Student: The target is a Sen15 domain protein from Phaffomycetaceae yeast, named for a subunit of the tRNA-splicing endonuclease.

Its sequence: MSALHQVKQNLLFYSLWTDVKEVPLKEETVLSGIPKNHLLGDDEEEGNQGGVPAPIKPEFVLPIMLGEQLTPSRLSTVFEQLHSPKRLVAGVVNDDGTVVYYIVHNGIAKPKKN

The starting minibinder, 64 residues long: MSKPKLYIITLYVDDGDKRYRFSAVLGDKEAVEYLEKEYEKAPEKVKKRLKIFIKFLLKFLKEN

Here is the predicted structure of the unmutated complex.
Amino acid sequence: MSALHQVKQNLLFYSLWTDVKEVPLKEETVLSGIPKNHLLGDDEEEGNQGGVPAPIKPEFVLPIMLGEQLTPSRLSTVFEQLHSPKRLVAGVVNDDGTVVYYIVHNGIAKPKKN
Amino acid sequence: MSKPKLYIITLYVDDGDKRYRFSAVLGDKEAVEYLEKEYEKAPEKVKKRLKIFIKFLLKFLKEN
Repeated sequence: MSALHQVKQNLLFYSLWTDVKEVPLKEETVLSGIPKNHLLGDDEEEGNQGGVPAPIKPEFVLPIMLGEQLTPSRLSTVFEQLHSPKRLVAGVVNDDGTVVYYIVHNGIAKPKKN
Repeated sequence: MSKPKLYIITLYVDDGDKRYRFSAVLGDKEAVEYLEKEYEKAPEKVKKRLKIFIKFLLKFLKEN
């Protein structure tokens, strides 16, 4: 079973995301969906500001087998094709079938030149 | 270096009582070494997910 299918099933049946869809890109397919709850990083980004909870937004999920490569170039390409969201979720499938989720923040540029 | 951005990847673990955050710059060997030290002293409920995270980061380093 591919990482795509394993992560999709985990999102639907264990994490209970809604509106889970496959999003075909040039070189690979990712997922989109609406998390059941705010992701843990959301407290620092949205909740500090207004006192009014933000709606839970759709997120992208990049399914990855633990043994496959994820390079900065691959990430850059995926982010660009998704119109440069602030972050994506990496869904990593371990050898024992456990799916672990990581937040991958869209890259930090080093802005200065001298 | 100025073309490819630095990507930060973060593992959150919530064991019901405490929330843990482990971050690494992707491709950073020193970050992996730090996390290996954190693994040794991590609570049992955290160890499995942290181990998987370290394995993921290590495979990245070896294959890139």

Where does it sit?

Tutor: The binder's first strand pairs with the target strand around Ile103 and His105, while its second helix covers Leu66, Leu70 and Tyr102. All structures and binding outcomes here are predicted by computation, not measured.

Student: What does I9V+F60W+E63L do? Binder Ile9 touches target Tyr102 and Val104; on the helix, Phe60 touches Leu70 and Thr71, and Glu63 meets Gln69.

Tutor: Predicted binding is essentially unchanged, so the starting design remains the current lead. Val9 and Leu63 keep the same partners. Trp60 also reaches Pro72 and Leu75, but binder Tyr7 and Phe56 lose contacts, perhaps cancelling the gain.

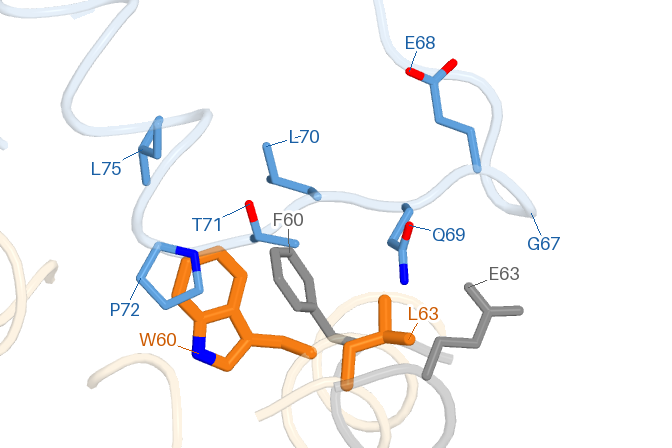
F60W and E63L near target Gln69, Leu70, Thr71 and Pro72, with old side chains gray, new ones orange and target residues blue. Each close-up shows one of several predicted models, with close polar atoms joined by dashes; the text follows the consensus of the predictions, so the two can differ.

Student: And L61E? Leu61, on the same helix, has no lasting target contact.

Tutor: It scores about level with the current lead and is not kept. Glu61 finds no partner either, probably why the charge is tolerated.

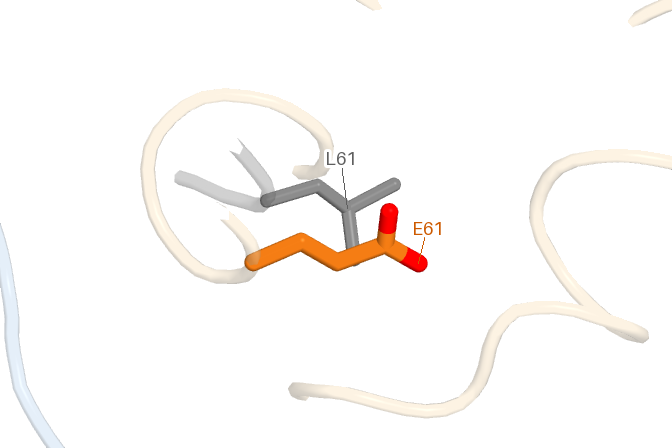
L61E, with no target residue near enough to draw.

Student: What about Y7Q? Binder loop residue Tyr7 lies against Pro72, Leu75, Phe79, Asn106 and Gly107, and hydrogen-bonds to the Ser76 backbone.

Tutor: This mutant is expected to be a weaker binder. Gln7 retains only Leu75, and neighboring Leu6 loses its backbone bond to target Ile108. Glutamine likely cannot replace a ring that covers a greasy patch while offering a hydroxyl.

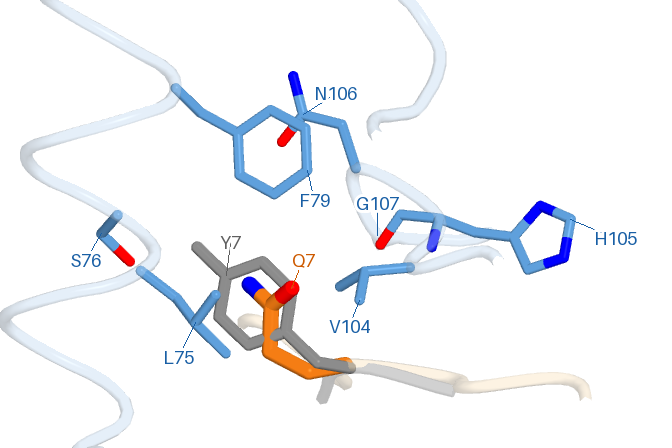
Y7Q beside target Leu75, Ser76 and Phe79.

Student: How does L6G+I8T+I9V fare? Leu6 touches target Lys110 and bonds to Ile108. On the first strand, Ile8 pairs with His105, and Ile9 touches Tyr102 and Val104.

Tutor: Predicted binding is improved, and this becomes the current lead. Gly6 only grazes the target and Val9 keeps its partners. Thr8 holds the His105 pairing and adds hydrogen bonds to the Gly107 and Ala109 backbones. That extended pairing may explain the gain, though no swap is isolated.

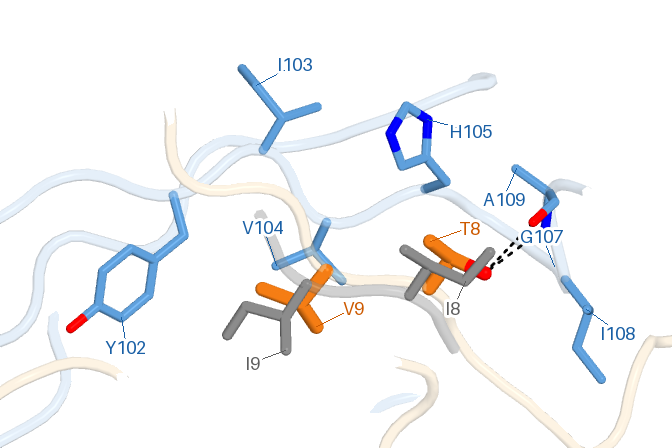
I8T and I9V along target Tyr102, Val104, His105, Gly107 and Ala109.

Student: What of T10Y? Binder Thr10 pairs with the Ile103 backbone and now hydrogen-bonds to His105.

Tutor: It scores below the current lead. Tyr10 keeps the pairing and reaches the Lys110 backbone, but merely rests against His105, while binder Thr8 loses its packing there. A small hydroxyl side chain seems to suit this spot better.

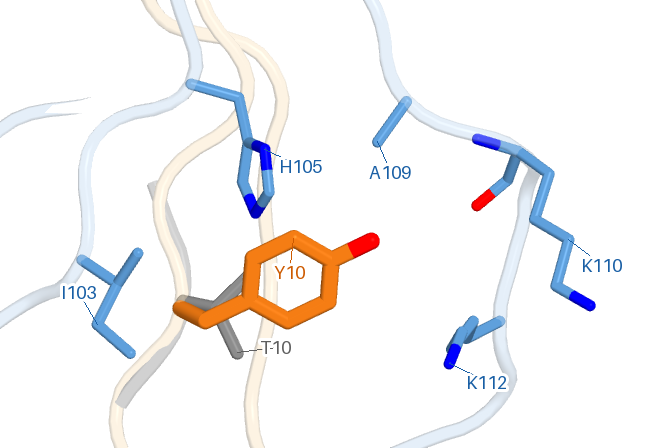
T10Y near target Ile103, His105 and Lys110.

Student: And I52L? Ile52, on the binder's helix, contacts target Leu66, Asn94 and Val100.

Tutor: The mutant is expected to be a stronger binder and takes over as the current lead. Leu52 touches only Asn94, so the contacts don't explain the gain. Leucine generally suits helices better than isoleucine does, which might contribute.

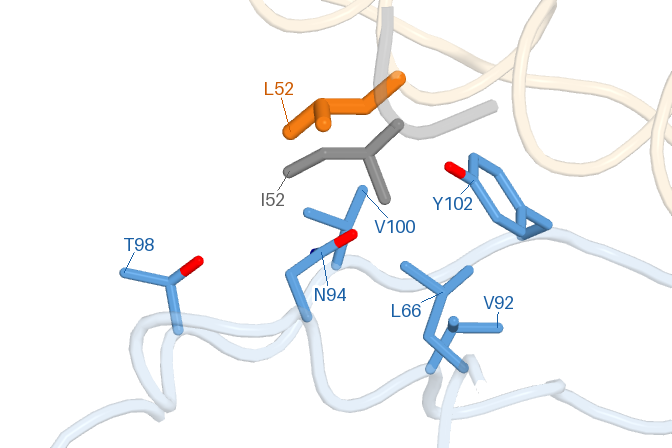
I52L among target Leu66, Asn94 and Val100.

Student: What happens with Y7F+L11H+K55R? Tyr7 sits on Leu75, Ser76 and Phe79, bonding to the Ser76 backbone. Strand residue Leu11 touches Tyr102, and helix residue Lys55 touches Leu66 and forms a salt bridge with Asp95.

Tutor: Predicted binding is sharply reduced. Phe7 packs widely but cannot make the hydrogen bond. His11 bonds to the Tyr101 backbone but puts a polar ring against Tyr102, and Arg55 loses the salt bridge. Any of these could be responsible.

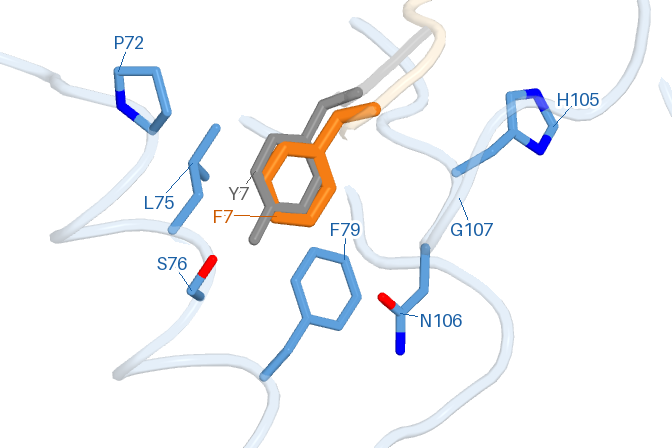
Y7F beside target Pro72, Leu75, Ser76 and Phe79.

Student: How about L11F+Y12F+V25F? Leu11 touches Tyr102, its neighbor Tyr12 touches Leu40, Gly41 and Ile103, and Val25, on the binder's second strand, meets Ile108.

Tutor: This one scores below the current lead. Phe11 keeps Tyr102, Phe12 loses Ile103, and Phe25 shifts to Ala109, Lys110 and Pro111. Binder Thr8 loses its bonds to Gly107 and Ala109, so the added bulk may disturb the pairing.

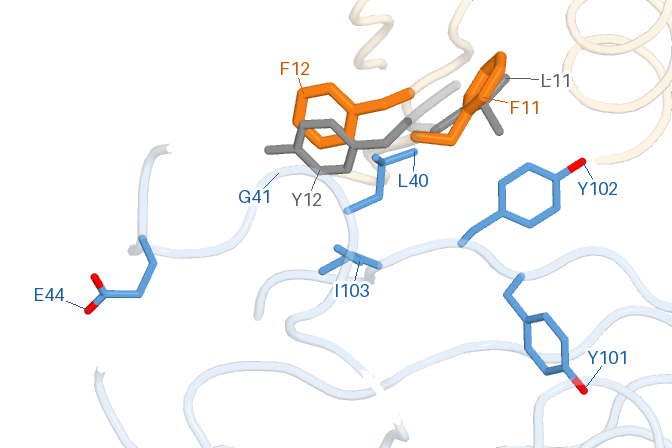
Y12F and L11F near target Leu40, Gly41, Tyr102 and Ile103.

Student: And F60H? Binder Phe60 now rests on Leu70, Thr71 and Pro72.

Tutor: A weaker binder is expected. His60 bonds to the Leu70 backbone and touches Gln69, but leaves Thr71 and Pro72, while binder Phe56 loses Leu70. Since tryptophan was tolerated in an earlier combination, this patch probably prefers a large hydrophobic ring.

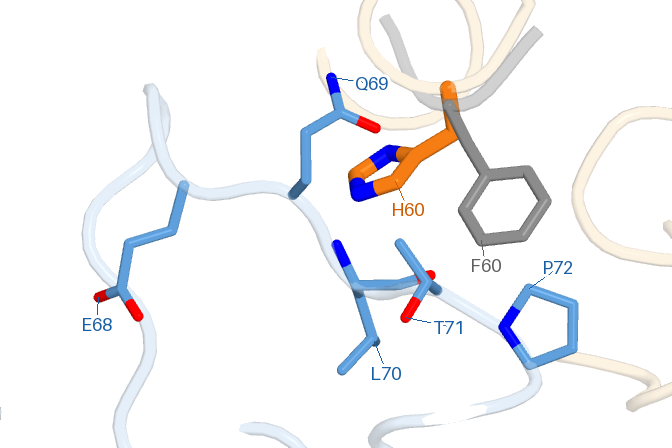
F60H near target Gln69, Leu70, Thr71 and Pro72.

Student: What does Y12Q+L26I+E63M give? Tyr12 touches Leu40, Gly41 and Ile103, loop residue Leu26 skims Leu75, and Glu63 meets Gln69.

Tutor: Predicted binding is reduced. Gln12 keeps only Leu40, Ile26 remains peripheral, and Met63 adds Leu70 and Thr71. Binder Arg19 also loses its salt bridge to Asp43, though Arg21 gains one to Asp42. The cost can't be assigned to one swap.

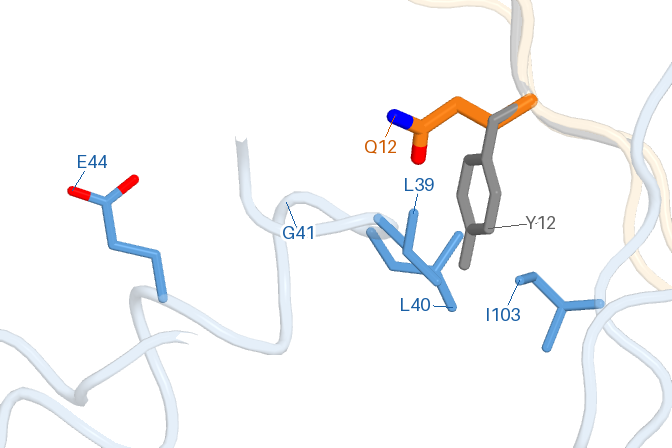
Y12Q near target Leu40, Gly41 and Ile103.

Student: What about D14S+R21Y+F53L? On the binder's strands, Asp14 touches Leu40, while Arg21 forms a salt bridge with Glu44 and bonds to the Lys112 and Lys113 backbones. Helix residue Phe53 packs and hydrogen-bonds with Tyr102.

Tutor: It scores about the same, so the current lead stands. Ser14 loses contact, Tyr21 finds hydrogen bonds to Gly41 and Asn114, and Leu53 preserves both Tyr102 interactions. The target's loops seem to accept alternative partners.

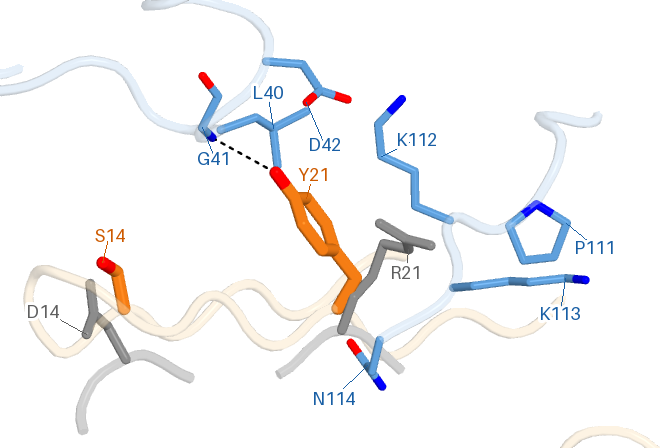
R21Y and D14S near target Leu40, Gly41, Lys112 and Asn114.

Student: And T8K? Binder Thr8 pairs with His105 and Gly107, and both touches and bonds to Ala109.

Tutor: Predicted binding is unchanged, and the swap is not adopted. Lys8 keeps only His105. The extra bonds of Thr8 therefore look dispensable, which weakens them as an explanation for the earlier gain and for the loss with L11F+Y12F+V25F.

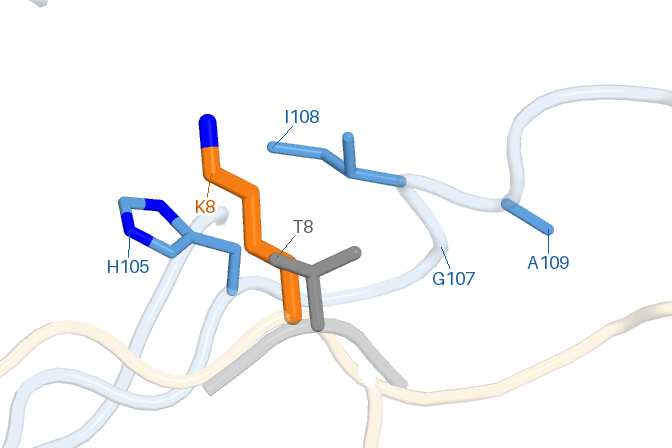
T8K beside target His105, Gly107 and Ala109.

Student: How does K5T do? Lys5, in the binder's opening loop, touches Asn106.

Tutor: It scores on a par with the current lead, which stays. Thr5 touches Pro72 instead, suggesting that this edge position has no essential partner.

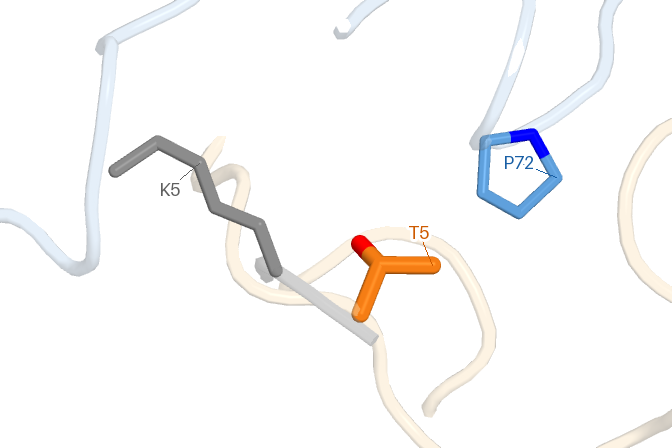
K5T near target Pro72, with the old binder laid onto the new pose.

Student: What about Y12H? Binder Tyr12 still lies against Leu40, Gly41 and Ile103.

Tutor: This scores above the current lead and replaces it. His12 keeps Leu40 and hydrogen-bonds to the Leu39 backbone. Nearby, binder Arg19 gains a salt bridge to Asp42, and Arg21 bonds to the Leu40 backbone. A compact polar ring may fit this loop particularly well; neither phenylalanine nor glutamine made the Leu39 bond.

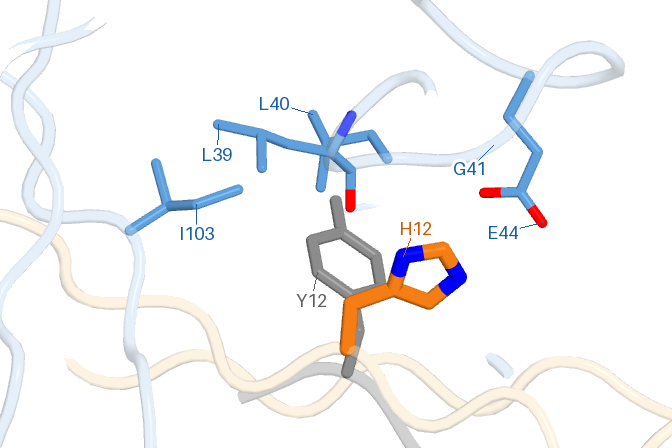
Y12H beside target Leu39, Leu40 and Gly41.

Student: And Y7W+R19L+E63N? Tyr7 touches Leu75, Phe79 and Val104 and bonds to the Ser76 backbone. Arg19 has its Asp42 salt bridge, and Glu63 brushes Glu68, Gln69 and Leu70.

Tutor: The mutant is expected to be a weaker binder. Trp7 packs broadly without the Ser76 bond, Leu19 trades the salt bridge for Leu40 contact, and Asn63 touches Gln69. Binder His12 also switches its bond from Leu39 to Leu40. The lost polar links may outweigh the added packing.

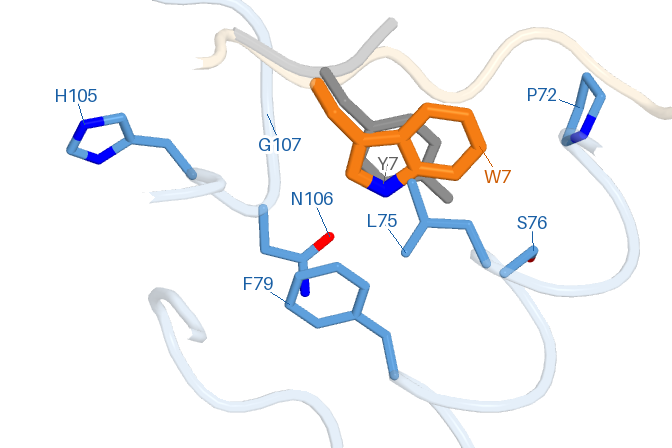
Y7W against target Pro72, Leu75, Ser76 and Phe79.

Student: What comes of Y7R+R49K+N64Q? Tyr7 has those same partners, helix residue Arg49 grazes Val100 and Tyr102, and the binder's terminal Asn64 bonds to the Leu70 backbone.

Tutor: Predicted binding is reduced. Arg7 touches Leu75 and Phe79 and bonds to Ser76 and Asn106, Lys49 touches Val100, and Gln64 loses contact. A charge on that greasy patch could be costly, as could the missing Leu70 bond.

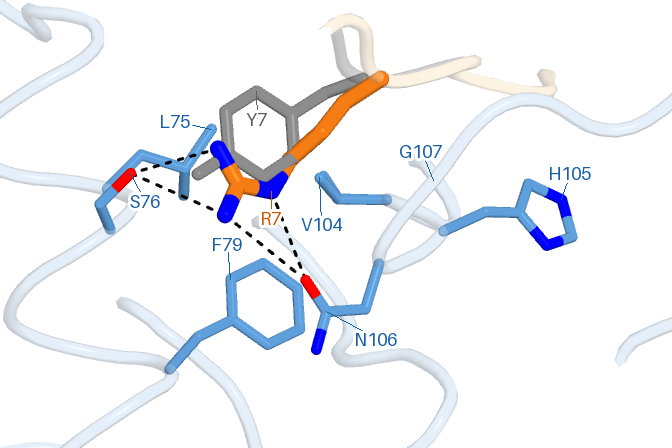
Y7R near target Leu75, Ser76, Phe79 and Asn106.

Student: Which design is best overall?

Tutor: The one carrying L6G+I8T+I9V+I52L+Y12H. It scores far above the start, with a confidently predicted interface.

Its sequence: MSKPKGYTVTLHVDDGDKRYRFSAVLGDKEAVEYLEKEYEKAPEKVKKRLKLFIKFLLKFLKEN

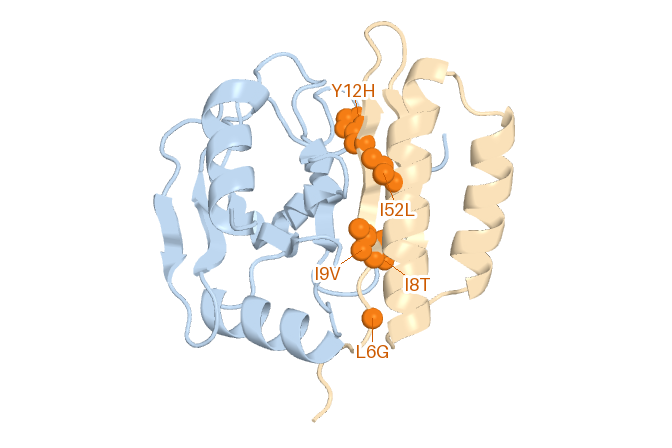
The final complex, with the target pale blue, the binder pale orange and side chains that differ from the start as orange spheres.

Student: So what does this target want from a binder?

Tutor: The predictions favor a strand whose positions 8 and 10 pair with target His105 and Ile103. Position 8 accepts threonine or lysine, but 10 prefers threonine to bulky tyrosine. They favor Tyr7, covering Leu75 and Phe79 while bonding to the Ser76 backbone, and His12 against Leu39 and Leu40, with arginines nearby facing the acidic loop.

Hydrophobic side chains at binder positions 9, 11, 53 and 56 surround target Tyr102. The helix does best with leucine at 52 and a large hydrophobic ring at 60, over Leu70 and Pro72, while Lys48 and Lys55 meet Asp96 and Asp95. Positions 5 and 61 appear forgiving.

The predictions argue against a polar ring at 60 and against replacing Tyr7: every mutant without it scores lower, although only glutamine is tested alone. Extra contacts are no guide by themselves, since several mutants gain them with no improvement in predicted binding.